# Designing a nanobody against a bacterial transcriptional regulator

The target, a bacterial transcriptional regulator: MTKALPTRSCPVAAFQKMISGKYKLRIVWDLKDGPRRYGEIRSGLLRGSSGSAEITPRVLSRELKALTTSGLIDRKDFGEVPPKVEYRLTRKGKSFVPVVAAIREWGERHLGETVAPADAAE

The starting nanobody, numbered sequentially along its chain: QVQLQESGGGLVQAGGSLRLSCAASEHADDLNAMGWFRQAPGKEREFVAAIDWFSGNPYYADSVKGRFTISRDNAKRTQYLQMSSLKPEDTAVYYCAAAYDIDKGFKESDYDYWGQGTQVTVSS

Backbone model:
Amino acid sequence: MTKALPTRSCPVAAFQKMISGKYKLRIVWDLKDGPRRYGEIRSGLLRGSSGSAEITPRVLSRELKALTTSGLIDRKDFGEVPPKVEYRLTRKGKSFVPVVAAIREWGERHLGETVAPADAAE
Amino acid sequence: QVQLQESGGGLVQAGGSLRLSCAASEHADDLNAMGWFRQAPGKEREFVAAIDWFSGNPYYADSVKGRFTISRDNAKRTQYLQMSSLKPEDTAVYYCAAAYDIDKGFKESDYDYWGQGTQVTVSS
């Protein structure tokens, strides 16, 4: 059994806590097509960025740890030399992709003029 | 600011053992790779061992495999290097190092934060 969420019994409140932060939905979306390494994820998040608004390694590490703890992604350390680590969606994470797609569609429809390129999914 | 503090260095006879410790400040919670490098006088800093903080998987340079063991204590934000069967060629300053992900490799340039070093001297 996973740890109890620190939120109330409301599923919406639990969901809001799970996806808090700037990059979690984008990371899930970027992983929909298969596993990626840390550097590939960072590069994907930087596409569409303008200027100095780049995700830092510290922020990315924190977001990936939160997504792993929430059970949306798995981190696999292959134990190879040189080291190889991949992140991939879990079954729970894959089931979340249609939710992200709906958010993208809603955003394109209603937020198109206010959506910055850095926030747009590819 | 991430800070790393080594301890446990000293003088030991060949064949002996030492345990090095490296404590990380509370700002280190997002670091997923920790390890050790060493530098003998007149030589380049070289990789010794690393541990993937999340999985616990250890990695070793060939020269120390079977003799050194790296481990971690997440609650204390501390990694340990147990050194056994020490040889005079293990004499060096040992540096604790940390990075945000181990997928970056074993080069000095792959690590973002460093301790000040602790001397290990192995006498014949």
């Amino acid at each position: 059994m996973t740890k109890a969420l620190p939120t109330r019994s409301c599923p919406v409140a639990a969901f809001q806590k799970m996806i808090s932060g700037k990059y979690k939905l984008r990371i899930v979306w970027d992983l929909k097509d298969g596993p990626r390494r840390y550097g590939e994820i960072r590069s994907g998040l930087l596409r569409g960025s303008s200027g100095s608004a780049e995700i830092t390694p510290r922020v990315l590490s924190r977001e990936l740890k939160a997504l792993t703890t929430s059970g949306l992604i798995d981190r696999k350390d292959f134990g190879e030399v040189p080291p190889k680590v991949e992140y991939r969606l879990t079954r729970k994470g894959k089931s979340f992709v249609p939710v992200v797609a709906a958010i993208r569609e809603w955003g394109e429809r209603h937020l198109g003029e206010t959506v910055a390129p850095a926030d747009a999914a590819e | 600011q991430v800070q790393l503090q080594e301890s446990g260095g000293g003088l030991v006879q060949a064949g002996g053992s030492l345990r090095l410790s490296c404590a990380a400040s509370e700002h280190a919670d997002d670091l997923n790779a920790m390890g050790w490098f060493r530098q003998a006088p007149g030589k380049e800093r070289e990789f010794v061992a690393a541990i993937d903080w999340f999985s616990g998987n250890p990695y070793y340079a060939d020269s120390v495999k079977g003799r050194f063991t790296i481990s971690r204590d997440n609650a204390k934000r501390t990694q340990y290097l147990q050194m056994s069967s020490l040889k005079p060629e293990d004499t060096a300053v040992y540096y604790c190092a940390a990075a945000y992900d181990i997928d970056k490799g074993f080069k000095e340039s792959d690590y973002d934060y460093w301790g000040q070093g602790t001397q290990v001297t192995v006498s014949s």

All structures and binding effects described here are computed, not measured.

1. What do D103Y and G105L, in the binder's CDR3 loop, do together? Predicted affinity stays about level, so the starting nanobody remains the working design. D103 forms a salt bridge with target R37 and a hydrogen bond to the backbone of target V85, whereas Y103 only rests against R37. L105 settles against target P83, which the glycine hardly reaches, and this may offset the lost polar bonds.

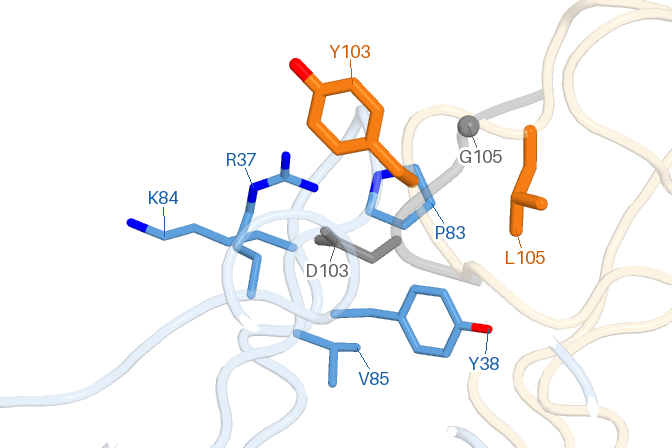
D103Y and G105L near target R37, P83 and V85, with old side chains in gray, new ones in orange and target residues in blue. Throughout, dashed lines are the polar contacts of just the one model drawn; the discussion ignores those that don't recur across predictions.

2. How does the binder fare with D52I in CDR2 and D103E and F106S in CDR3? It is far less likely to bind, by the model, and has no reliable pose. In the working design, D52 pairs with target R75, and F106 lies against target V81 and P83. Removing that charge and that ring could both hurt, as could lengthening the acid that meets target R37.

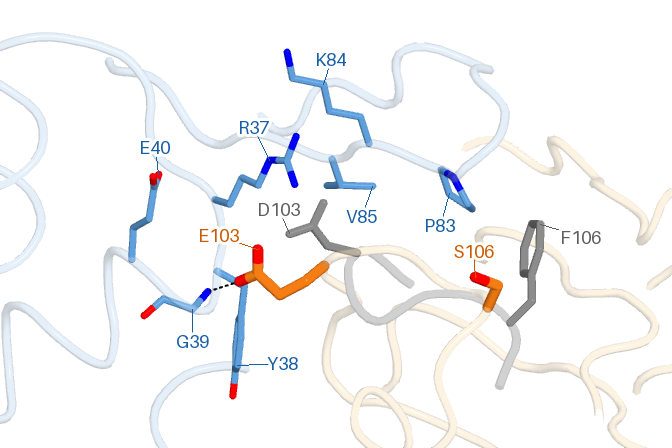
D103E and F106S beside target R37, P83 and V85.

3. What follows from F54L and S55R in CDR2, with D101T in CDR3? The variant underperforms in silico, and its placement is uncertain. Beforehand, F54 touches target T68 and R75, S55 hydrogen-bonds to target D77, and D101 bonds to target R75 and Y87. Threonine cannot keep a salt bridge, and arginine may be too large for the serine's place, but the effects cannot be separated.

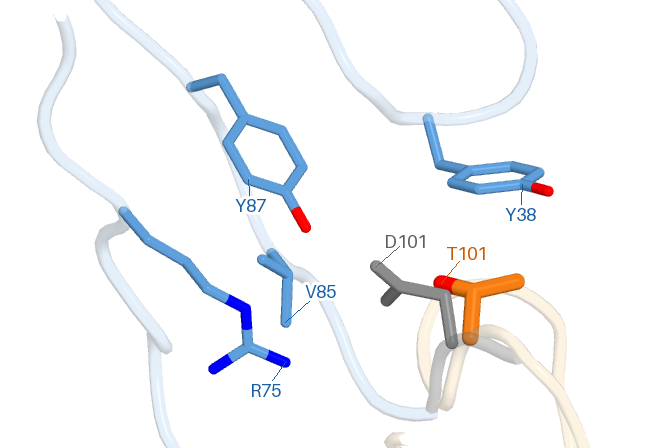
D101T among target Y38, R75, V85 and Y87.

4. What if D52S and F54W are combined with D101N? Predicted affinity is much lower. Binder D52 and D101 both form salt bridges with target R75, and these changes neutralize both while enlarging a nearby ring. Leaving the arginine without an acidic partner is a plausible cause, though there is no dependable structure to check.

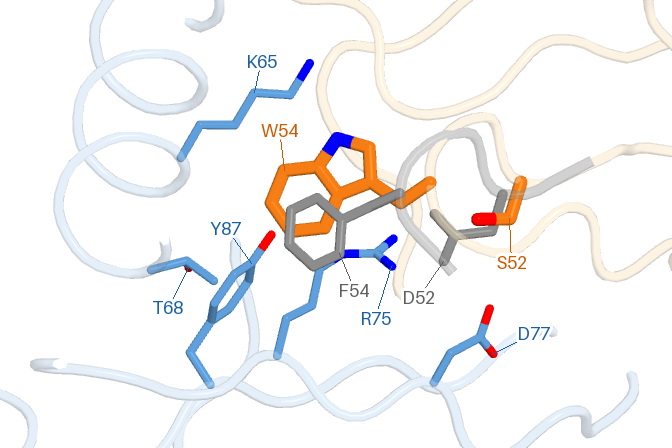
F54W and D52S near target T68, R75 and D77.

5. Does Y100N alone, in CDR3, make a difference? By the model, it makes the nanobody less likely to bind. The tyrosine lies along a target helix at P57, R58 and S61. Asparagine gains a backbone hydrogen bond with S61 but no longer reaches R58, and binder D30 also loses contacts with that helix. The large ring appears to support this part of the interface.

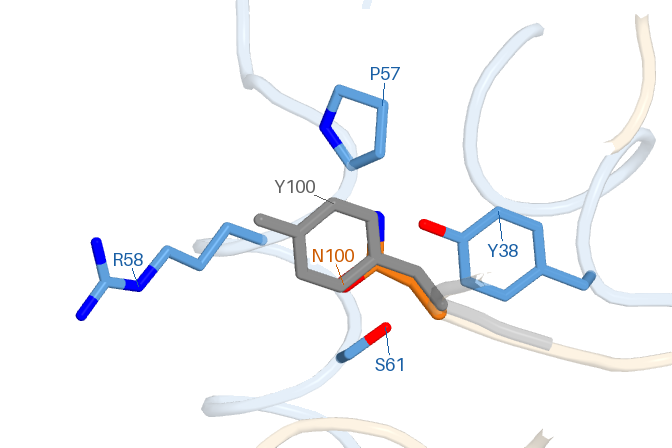
Y100N beside target P57, R58 and S61.

6. How do N32D in CDR1, Y59K in CDR2 and D101L in CDR3 perform? They underperform badly in silico, with no trustworthy pose. The original residues all make hydrogen bonds: N32 to target S61, Y59 to target D77, and D101 to target Y87. Disturbing these, along with the salt bridge from D101 to target R75, may be too much at once.

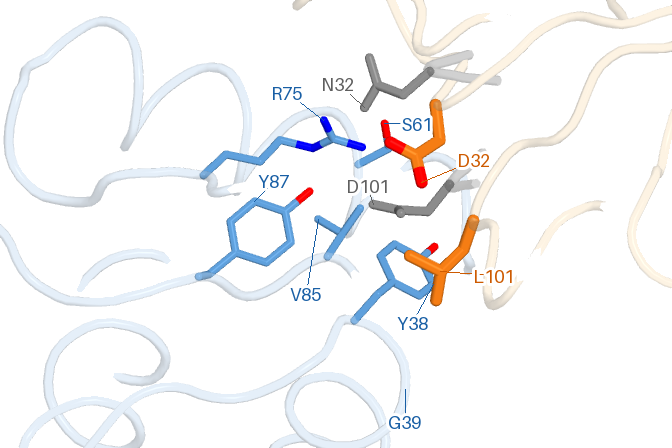
D101L and N32D near target Y38, S61 and R75, with the variant laid onto the earlier design's pose.

7. What is the effect of N32L with Y59F? Predicted affinity falls steeply, and the binder cannot be placed with confidence. Both changes roughly preserve size but remove polar groups: the amide that bonds to target S61 and the hydroxyl suited to bonding with target D77. This suggests that at least one of those hydrogen bonds matters.

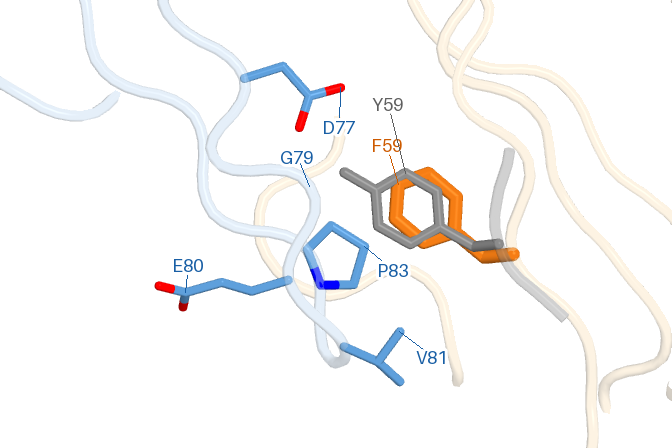
Y59F beside target D77, G79 and P83.

8. What does adding a hydroxyl through F106Y do in CDR3? The variant is about as likely to bind, by the model, and is not kept. The ring trades target V81 and P83 for neighboring P82, while binder D103 stops resting against target V85. This target loop seems to accept either aromatic residue.

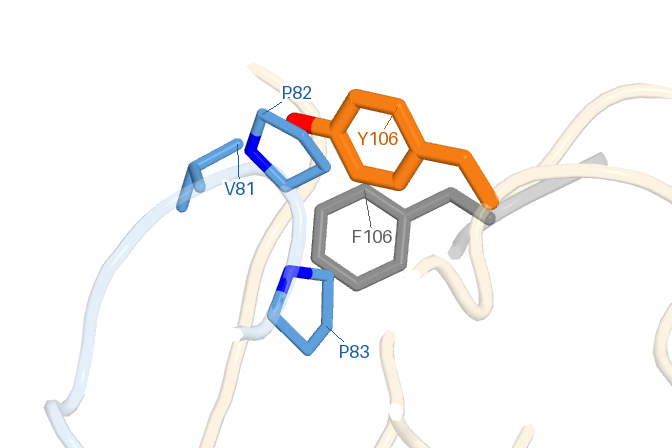
F106Y with target V81, P82 and P83.

9. Where do N32F and D52N leave the design? It underperforms by a wide margin in silico. Phenylalanine cannot supply the side-chain hydrogen bond to target S61, and asparagine keeps the shape of D52 without the charge that attracts target R75. Either loss could be responsible, as the new contacts cannot be established.

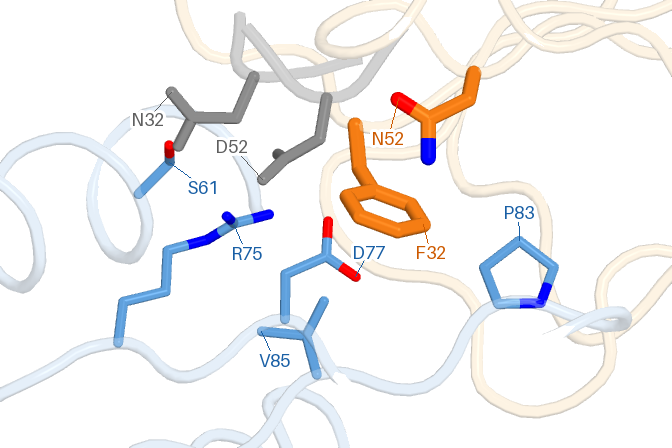
N32F and D52N near target S61, R75 and D77.

10. What happens with D29E in CDR1 and D52Y in CDR2? The model rates binding far less likely and settles on no clear pose. D29 meets target K65 through a backbone hydrogen bond, which glutamate could in principle keep. Suspicion therefore falls more on D52Y, which replaces a small acid beside target R75 with a bulky neutral ring.

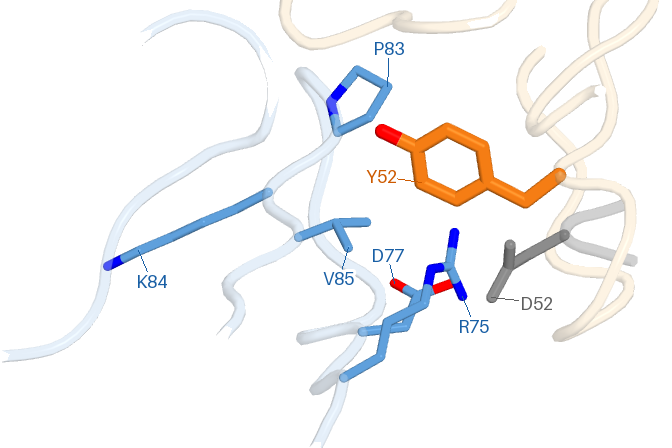
D52Y near target R75, D77 and V85.

11. How does D101F fare on its own in CDR3? It outperforms the starting nanobody in silico and becomes the working design. The aspartate's bonds to target R75 and Y87 are gone, but the ring keeps contact with target Y38 and adds P57, L60, S61 and L64 along the helix. Covering this largely hydrophobic patch apparently outweighs the lost bonds. The results of rounds 3, 4 and 6 therefore do not mean that position 101 needs an acid.

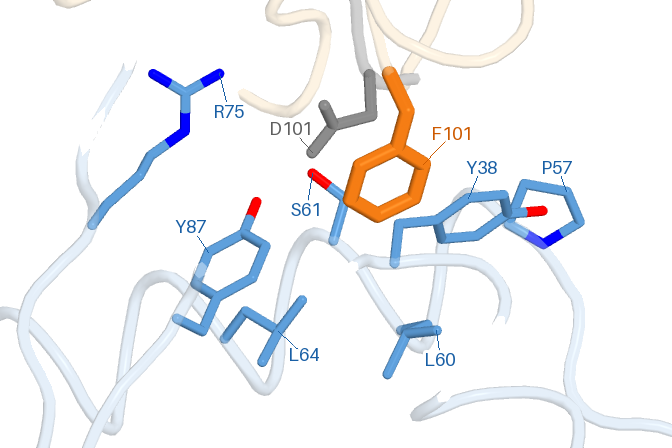
D101F among target Y38, P57, L60, S61 and L64.

12. What comes of adding F54D in CDR2 and K104G in CDR3? Predicted affinity is higher, and both changes join the working design. Where F54 leans on target R75, D54 forms a salt bridge, perhaps replacing the one given up in round 11. K104 touches target Y38, whereas G104 makes a backbone-to-backbone hydrogen bond with target P83, possibly helped by glycine's flexibility. Binder D103 also regains its hydrogen bond to target V85, lost in that same round. Neither change can be credited alone.

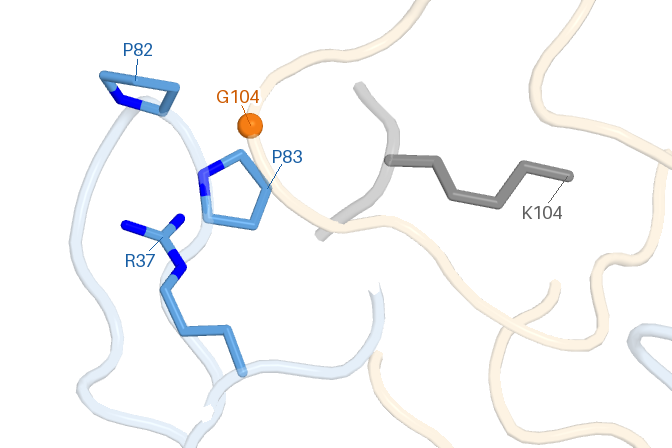
K104G near target R37, P82 and P83, with the old binder laid onto the new pose.

13. How does the working design respond to D52E and Y100W? It becomes far less likely to bind, by the model, so neither is kept. Both changes preserve chemical character but add size, one beside target R75 and D77, the other against target P57, R58 and S61. A tight fit at either site could explain this, though no reliable pose confirms it.

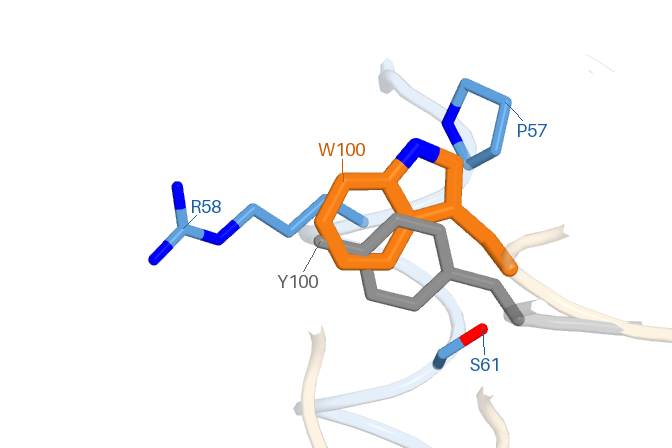
Y100W beside target P57, R58 and S61.

14. What about Y59Q together with D103E? Predicted affinity is much lower, and the bound arrangement is unresolved. Y59 bonds to target D77 and lies across target G79, V81 and P83, a surface glutamine may cover poorly. The longer E103 might also fail to meet target R37 and the V85 backbone together, as D103 does.

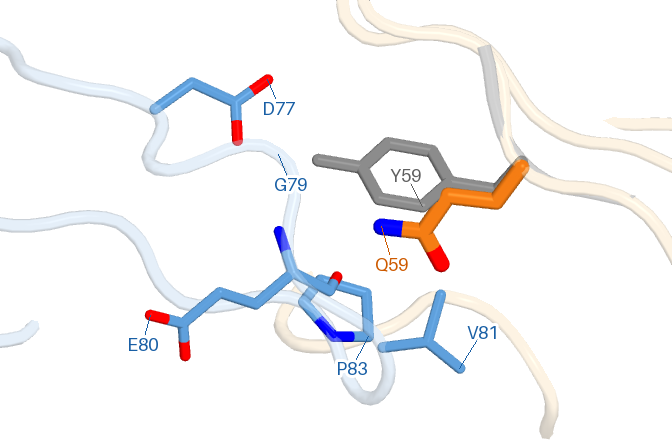
Y59Q near target D77, G79, V81 and P83, with the variant laid onto the earlier design's pose.

15. What do L31I in CDR1 and I102M and Y111F in CDR3 bring? The variant outperforms the working design in silico, and all three are kept. Flexible M102 rests against target P83, which isoleucine only grazes. I31 loses the backbone hydrogen bond that L31 makes with target K65, and binder position 111 has no lasting target contact before or after. The methionine may help, but the contacts do not settle which change matters.

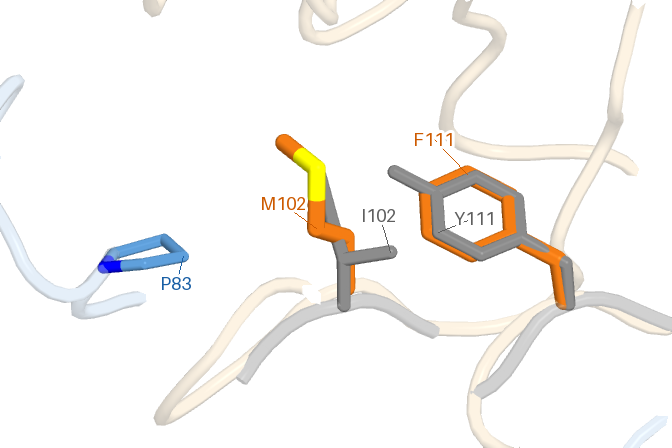
I102M and Y111F, shown with target P83.

The best design carries L31I, F54D, D101F, I102M, K104G and Y111F. Its predicted affinity is far higher than the starting nanobody's, and its interface is modelled with confidence.

Its sequence: QVQLQESGGGLVQAGGSLRLSCAASEHADDINAMGWFRQAPGKEREFVAAIDWDSGNPYYADSVKGRFTISRDNAKRTQYLQMSSLKPEDTAVYYCAAAYFMDGGFKESDFDYWGQGTQVTVSS

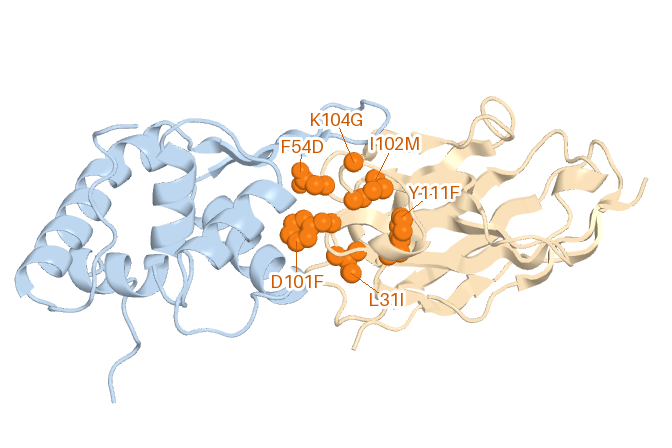
The whole final complex, with the target in pale blue, the binder in pale orange and side chains that differ from the start as orange spheres.

The predictions favor a binder that covers the target's hydrophobic patch and offers short acids to the surrounding arginines. Single changes support phenylalanine at binder position 101, against target Y38, P57, L60 and L64, and tyrosine at 100, against target P57 and R58. In the final model, binder D52 and D54 pair with target R75, D103 with target R37, and D30 with target R58 and R62.

Around this core, the favored design keeps hydrogen-bonding side chains: binder N32 for target S61 and K65, and binder S55, N57 and Y59 for target D77. Target P83 meets binder M102, F106 and the backbone of G104, with tyrosine also tolerated at 106.

The predictions argue against shrinking binder Y100 to asparagine and against replacing D52, N32 or Y59. Every variant altering one of those last three fares far worse in silico, although each carries other changes too, so their individual importance remains an inference.